# Side-chain requirements of a minibinder for RimM

The site considered here, on the ribosome maturation factor RimM from *Rhizorhabdus wittichii*, posed a mixed chemical problem. Nonpolar side chains lay among acidic residues and exposed stretches of backbone, so a partner had to cover greasy surface without leaving polar groups stranded from water. An 87-residue minibinder was examined against it through a ranked series of variants. All structures and binding effects were computed rather than measured, and may be mistaken.

Target sequence: MSSDRPIVLAAIIGAHGLQGEVRLKLFTEDMGAYRTLDGAGRSFTLKTIRPGPNGAVARFAEIGDRNAAEALRGTELSVPRSALPPLAPGEYYHVDLIGLPCLVDGAPVGVAAMVEDFGAGDVLEIEKPDGKRFMVPVAKAVTIEPDRLLIDPEFVE

Starting binder: MSEEEVERLIRELLREVERGNVDRMIEILRRVDPEHRSRVIRAGVDEIARLIKFDLFNRFFSRIREELSPGRGGAFYVRPTRPDEGR

Computed backbone of the complex, before any changes:
């Protein structure tokens, strides 16, 4: 209930061909695991997906021709958070950390603003009340709890 | 790029971490072949943490994000991730 917000998995970036396929920009590696997605106040049923130039090409049951596909350019396709695959112990989704309060020794220091992997593990960017941001390494500095992030005081200025 | 060259670049990076010279650290990363870059970055992060240099960490990753990342369009954020505990 409290965590069942929509999670964007893809965006339609244009029509592909004349038979209603669309080009997608993907925000997940596992798009094919989702049968139904929501976008533009509608429901879309994924029929096929394959790699394509700059992303993927997909067919949805509800998109039958090029005109319909092109009209949906810019549509973000989402699922409820509860539809994401279950996590193994010790795993997290980046989307689950965004917006959580960050604490050092029990005192709030900011809110999680972004999580990004720069090639060597995840980095958490924390936004302070004054709007300035600082970064900490997730693996070395962050203990993840369901409703908050505990930050190692040795990693804070 | 050979294993010996990667190790040499790691040693150069660690020296610049101690000096706090972000410009030199980024220059070293540009010389690392992309398939080895994560390993070299991780070595740098470990040394920054060991020396408790958090201002340097923030300056380093700000520059990596700005100059060495392909932008936000290539990242997948809706997938399970684990903290890296091996390094």
């Amino acid at each position: 209930m409290s965590s069942d917000r929509p999670i964007v998995l893809a965006a339609i970036i244009g029509a592909h061909g004349l038979q209603g396929e669309v080009r997608l920009k993907l925000f997940t590696e596992d798009m094919g695991a989702y049968r139904t997605l929501d976008g533009a106040g509608r429901s879309f049923t994924l029929k096929t997906i394959r790699p394509g130039p700059n992303g993927a090409v997909a067919r949805f049951a509800e998109i039958g021709d090029r005109n319909a596909a092109e009209a949906l350019r810019g549509t973000e396709l989402s699922v409820p958070r509860s539809a994401l695959p279950p996590l193994a112990p010790g795993e997290y989704y980046h989307v689950d950390l965004i917006g959580l309060p960050c604490l050092v020794d029990g005192a709030p220091v900011g809110v999680a603003a972004m999580v990004e992997d720069f090639g060597a593990g995840d980095v958490l960017e924390i936004e302070k009340p004054d709007g300035k941001r600082f970064m900490v390494p997730v693996a070395k500095a962050v203990t993840i709890e369901p409703d908050r992030l505990l930050i190692d005081p040795e990693f804070v200025e | 790029m050979s294993e010996e060259e990667v190790e040499r670049l790691i040693r150069e990076l660690l020296r610049e971490v101690e000096r706090g010279n972000v410009d030199r650290m980024i220059e070293i990363l540009r010389r690392v072949d992309p398939e080895h870059r994560s390993r070299v970055i991780r070595a740098g992060v470990d040394e920054i943490a060991r020396l408790i240099k958090f201002d340097l960490f923030n300056r380093f990753f700000s520059r990596i994000r700005e100059e060495l990342s392909p932008g936000r369009g290539g990242a997948f954020y809706v997938r399970p991730t684990r903290p890296d505990e091996g390094r």

The binder's third helix lay against target G119, A120 and K140, and its fourth against F118, V123 and M135. Its C-terminal loop ran past target F27 and Y92. Each variant was compared with the working design, the best one up to that point.

## The helices and the adjoining loop

The first variant combined N58→V and P80→M, and its predicted binding diminished. Binder N58, in the fourth helix, had hydrogen-bonded to the backbone of target M135, while P80 in the loop had rested on target L87, E91 and Y93. The variant could not be placed reliably on the target, and the effects of the two swaps could not be separated.

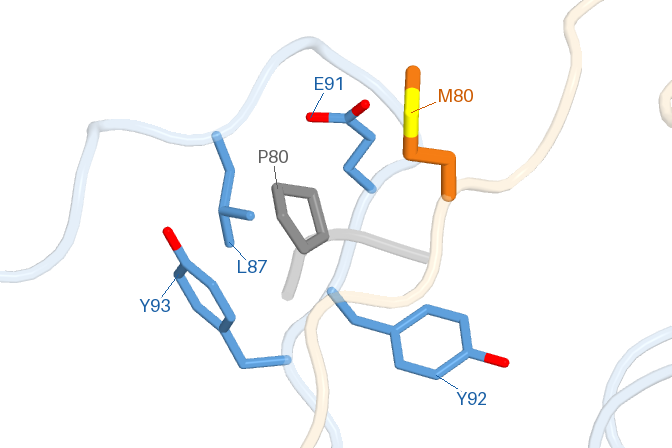
P80→M laid onto the earlier pose near target L87, E91, Y92 and Y93, with the old side chain gray, the new one orange and target residues blue. Each close-up shows one of several predicted models, with close polar atoms joined by dashes; the text follows the consensus of the predictions, so the two can differ.

In the case of A49→L, modelled binding improved. This third-helix alanine had touched target F155, whereas leucine reached P137 and K140. The larger side chain probably covered more nonpolar surface, although contacts also shifted elsewhere, and the salt bridge from binder D46 to target K140 disappeared. The swap was carried forward.

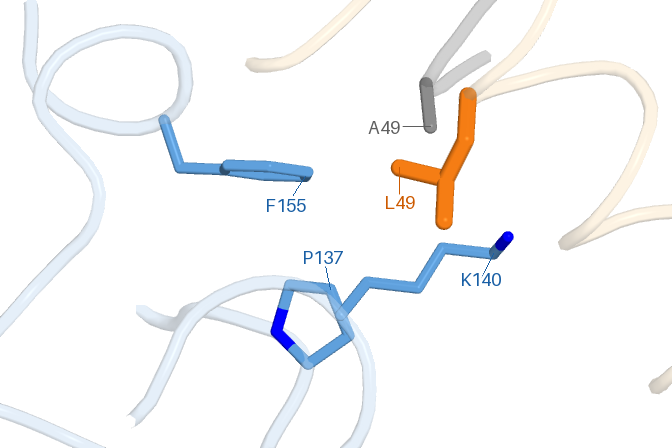
A49→L beside target P137, K140 and F155.

R72→Q was computed to give a probably weaker binder. The loop arginine had formed a salt bridge with target E29 and a backbone hydrogen bond with D117, while glutamine merely grazed E116. Removing a positive charge near this acidic surface plausibly loosened the loop, and R72 was retained.

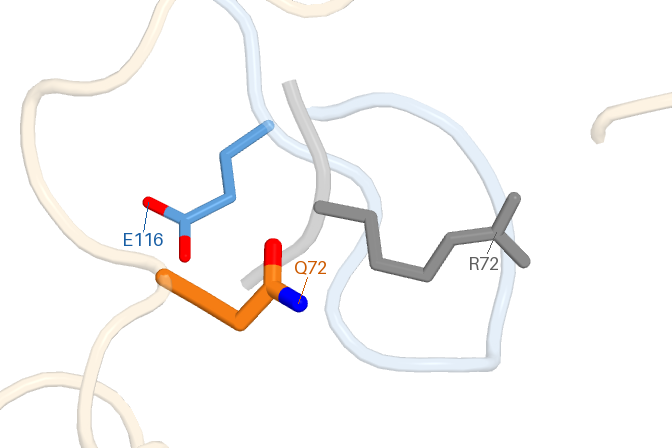
R72→Q near target E116, with the old binder laid onto the new pose.

When S62→Y was introduced, the target gained a tighter predicted partner. Serine, in the fourth helix, had scarcely reached target M135. Tyrosine lay against both M135 and E125 and hydrogen-bonded to the latter, suggesting that a ring tipped with a hydroxyl suited this boundary between nonpolar and charged surface. Y62 entered the working design.

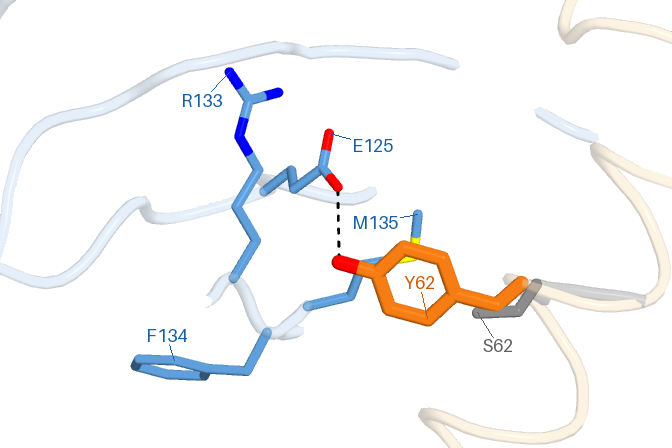
S62→Y among target E125, R133, F134 and M135.

## The C-terminal loop

For R79→E together with T81→K, the computed verdict was improved binding. In the working design, both old residues had made only glancing contact. Binder E79 hydrogen-bonded to target T28 and the backbone of E29, despite the like charge of E29 close by. Binder K81 paired its backbone with target Y92 and formed salt bridges with D117 and D122. Either swap could have helped seat the loop, and both were kept.

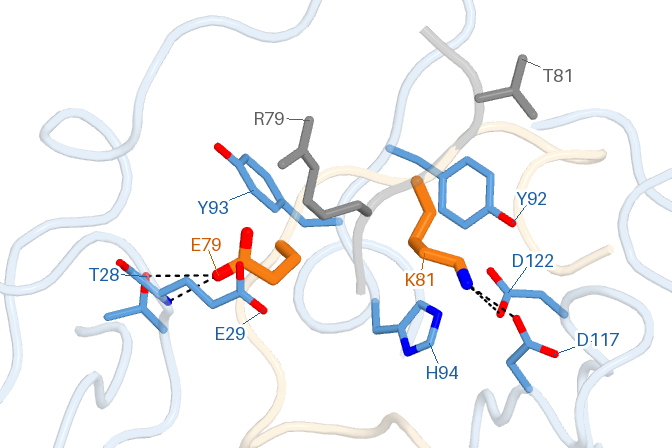
R79→E and T81→K near target T28, E29, Y92, D117 and D122, with the old binder laid onto the new pose.

With G71→S, the binder was predicted to hold the target less firmly. Glycine had only brushed target E116, D117 and F118, and serine found no lasting contact. Nearby, binder R72 and G74 lost backbone hydrogen bonds to target D117 and H94. Glycine, which was retained, may have allowed a loop shape less accessible to serine.

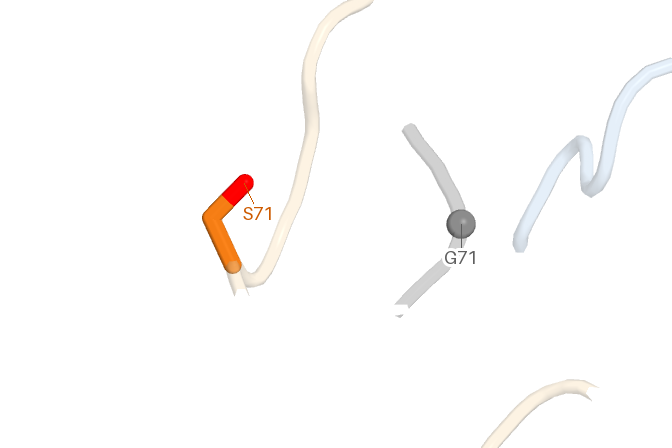
G71→S, with the old binder laid onto the new pose and no target residue near enough to draw.

The next variant carried Y77→E and D84→E, and its predicted binding fell sharply. Binder Y77 had leaned on target H94, whereas glutamate made a backbone hydrogen bond with target F27. Position 84 stayed peripheral, and binder R65, R72 and G74 lost polar contacts. Losing the ring and adding negative charge near an acidic surface may both have mattered. Neither swap was tested alone or kept.

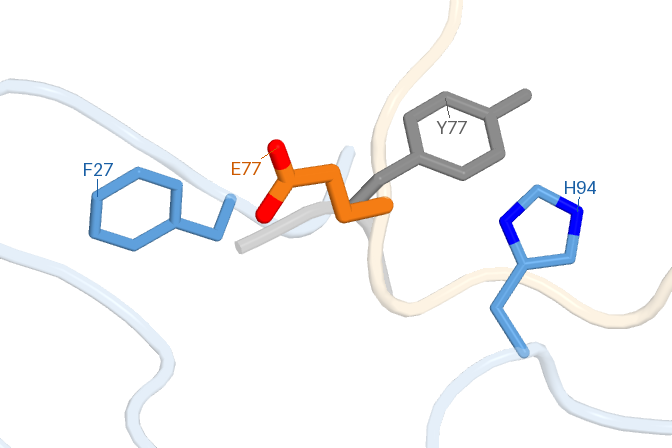
Y77→E beside target F27 and H94.

As for K81→R, modelled binding was essentially unaffected. Arginine preserved the backbone pairing with target Y92 and the salt bridges to D117 and D122. It also touched target H94, while binder E79 lost its bond to target T28. Either long, positive side chain apparently served, and the working design kept lysine.

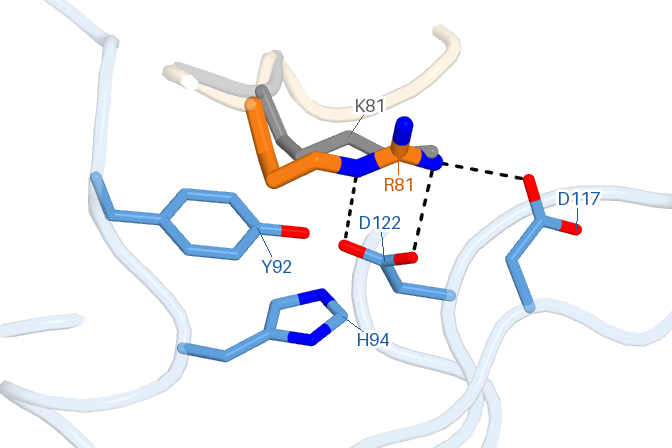
K81→R among target Y92, H94, D117 and D122.

## The fourth helix and the loop's polar contacts

F61→V with R65→H was computed to give what was probably a far weaker binder. Binder F61 had covered target F118 and V123; valine touched F118 and M135 but no longer V123. Binder R65 had formed salt bridges with target E116 and E125, which histidine replaced with a hydrogen bond to E116. The loop also lost backbone bonds. Reduced nonpolar cover and lost charge pairing were both plausible causes, and the pair was dropped.

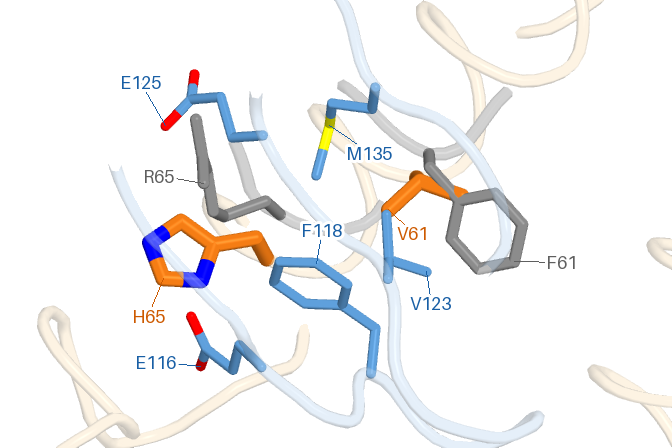
F61→V and R65→H against target E116, F118, V123, E125 and M135.

Once N58→L was built in, the target had a looser predicted partner. Leucine still lay against target F134 and M135, but could not reproduce asparagine's hydrogen bond to the M135 backbone. Nonpolar contact alone seemed insufficient here, so N58 stayed.

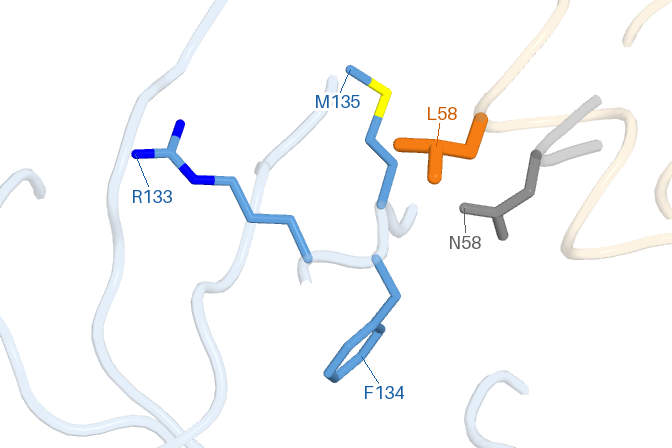
N58→L beside target R133, F134 and M135.

For E79→K, the computed verdict was poorer binding. Lysine gave up the hydrogen bonds to target T28 and E29 without settling against anything else, and binder G74 lost its backbone bonds. A positive charge might have seemed a natural match for target E29, but local hydrogen-bond geometry apparently counted for more. Glutamate remained.

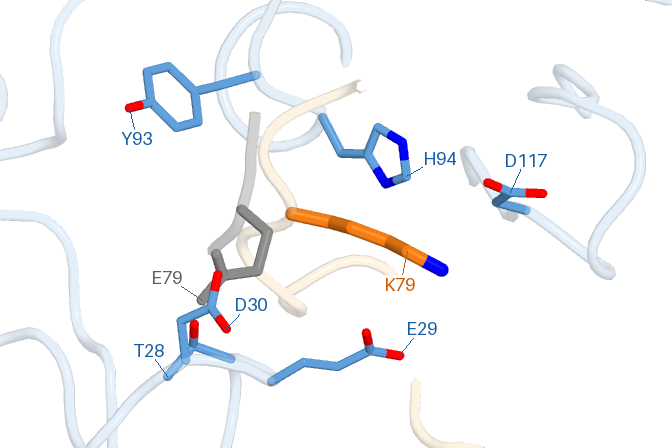
E79→K near target T28, E29, D30, Y93, H94 and D117.

With F57→Y, the binder was expected to hold the target about as firmly as before. Both rings rested on target V123, M135, V136 and P137. The added hydroxyl appeared to be tolerated without gaining a partner, and phenylalanine was left in place.

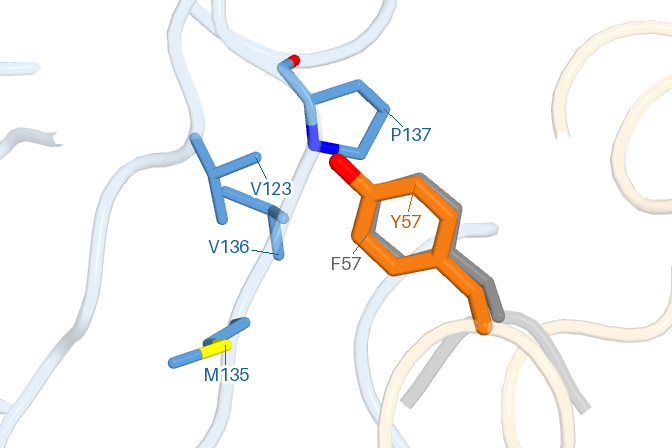
F57→Y against target V123, M135, V136 and P137.

In the N58→D variant, predicted binding was greatly diminished. No dependable bound arrangement emerged, so the explanation rested on chemistry. Aspartate resembles asparagine in size but lacks its amide hydrogen-bond donor. It may have forfeited the bond to the target's M135 backbone while also pressing a charge against F134 and M135, which would fit a larger penalty than that of leucine. The swap was discarded.

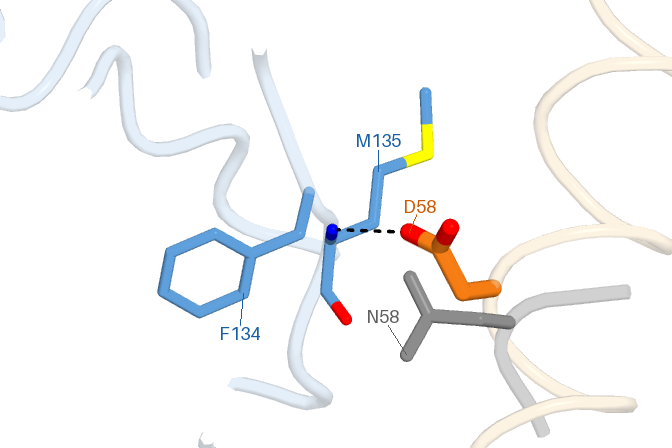
N58→D beside target F134 and M135.

## The helical flank and the length of the loop

In the case of R42→V with L49→P, modelled binding suffered severely. Valine kept arginine's contact with target A120, but proline lost leucine's hold on P137. Because proline lacks the backbone hydrogen-bond donor that a helix needs, distortion of the third helix was a reasonable inference, though the swaps were not separated. New contacts, including a salt bridge from binder R50 to target E154, did not compensate, and neither swap was kept.

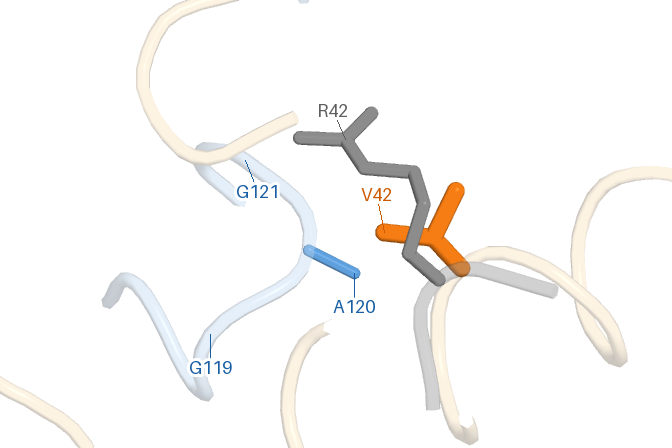
R42→V near target G119, A120 and G121.

E79→H was predicted to make a probably poorer binder. Histidine only skimmed target Y92, leaving the hydrogen bonds to T28 and E29 unmade, and binder V78 lost its side-chain contact with target F27. As with lysine, the result suggested that glutamate helped position the surrounding loop, and it was again retained.

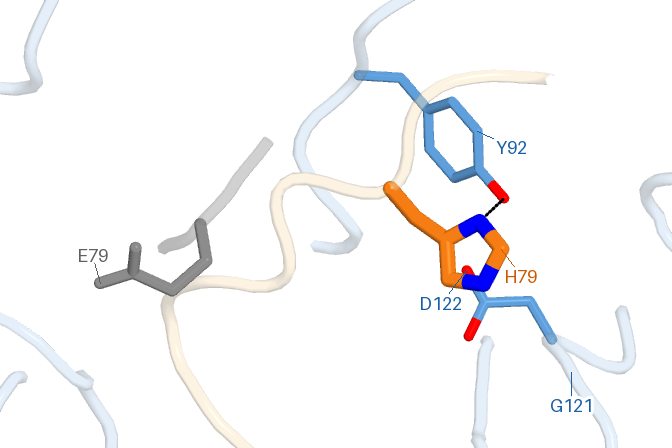
E79→H near target Y92, G121 and D122, with the old binder laid onto the new pose.

When F54→Y and V78→K were introduced together, the target faced a much looser predicted partner. Tyrosine, in the fourth helix, maintained contact with target E154 and F155 and added a hydrogen bond to E154. Binder V78 had nestled among target I7, L9, F27, L84 and Y93 and paired with the F27 backbone, all of which lysine abandoned. A charge unsuited to this nonpolar pocket was the likelier cause, although no variant isolated it. Both swaps were set aside.

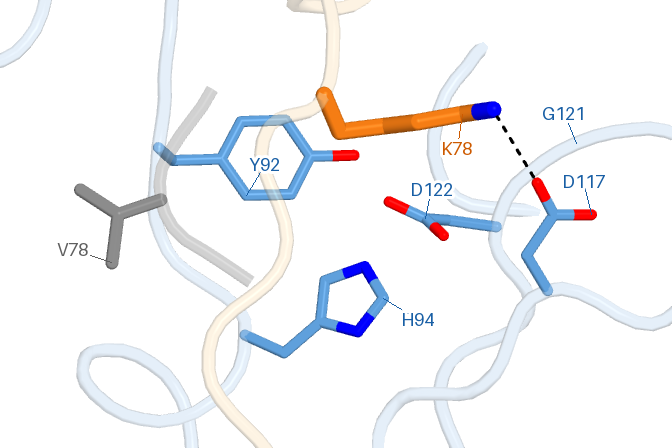
V78→K near target Y92, H94, D117, G121 and D122, with the old binder laid onto the new pose.

For G74→K, the modelled verdict was weaker binding. Glycine's backbone had hydrogen-bonded to target H94 and V115, whereas lysine made only faint contact with M114. Binder R72 also lost its backbone bond to target D117. A side chain here probably hindered the loop's close approach, and the swap was not adopted.

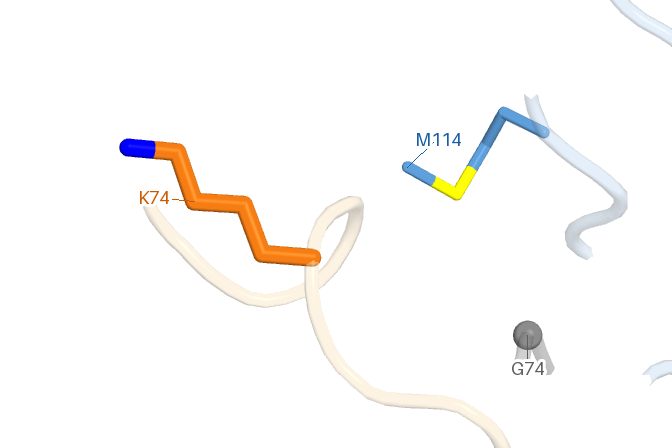
G74→K near target M114, with the old binder laid onto the new pose.

## The interface as a whole

The best design carried A49→L, S62→Y, R79→E and T81→K, and its predicted binding was far better than that of the starting binder.

Final binder: MSEEEVERLIRELLREVERGNVDRMIEILRRVDPEHRSRVIRAGVDEILRLIKFDLFNRFFYRIREELSPGRGGAFYVEPKRPDEGR

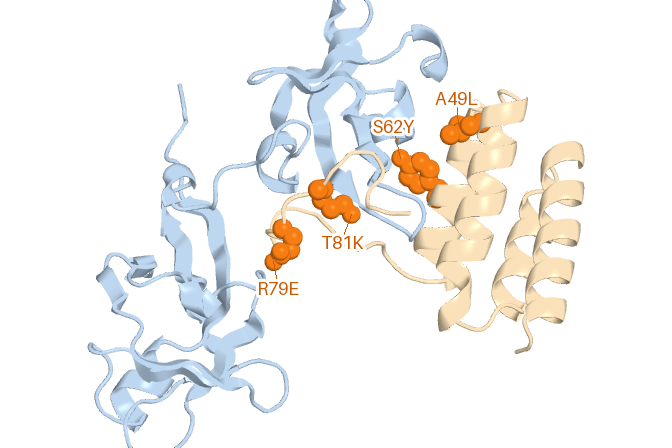
The final complex, with the target pale blue, the binder pale orange and side chains that differ from the start as orange spheres.

On the binder's helices, the predictions favored leucine at 49 against target P137, and aromatic rings at 57 and 61 over the patch around target F118, V123 and M135. Phenylalanine and tyrosine served about equally at 57. Around that patch they favored specific polar partners: asparagine at 58 for the target's M135 backbone, tyrosine at 62 for target E125, and arginine at 65 for target E116 and E125.

In the loop, they favored glycine at 71 and 74, arginine at 72, tyrosine at 77 and valine at 78 in the target's nonpolar pocket. Glutamate at 79 suited target T28 and the E29 backbone, and lysine or arginine at 81 suited target D117 and D122. The preferences at binder positions 61, 65, 77 and 78 rested on paired swaps and were less certain.

The changes to avoid, by these predictions, were replacing the amide at 58, adding side chains at 71 or 74, placing lysine or histidine at 79 and, probably, putting proline in the third helix or a charge at 78. Although the site was acidic, positive charge appeared useful only where it could reach a partner without disturbing the loop's hydrogen bonds.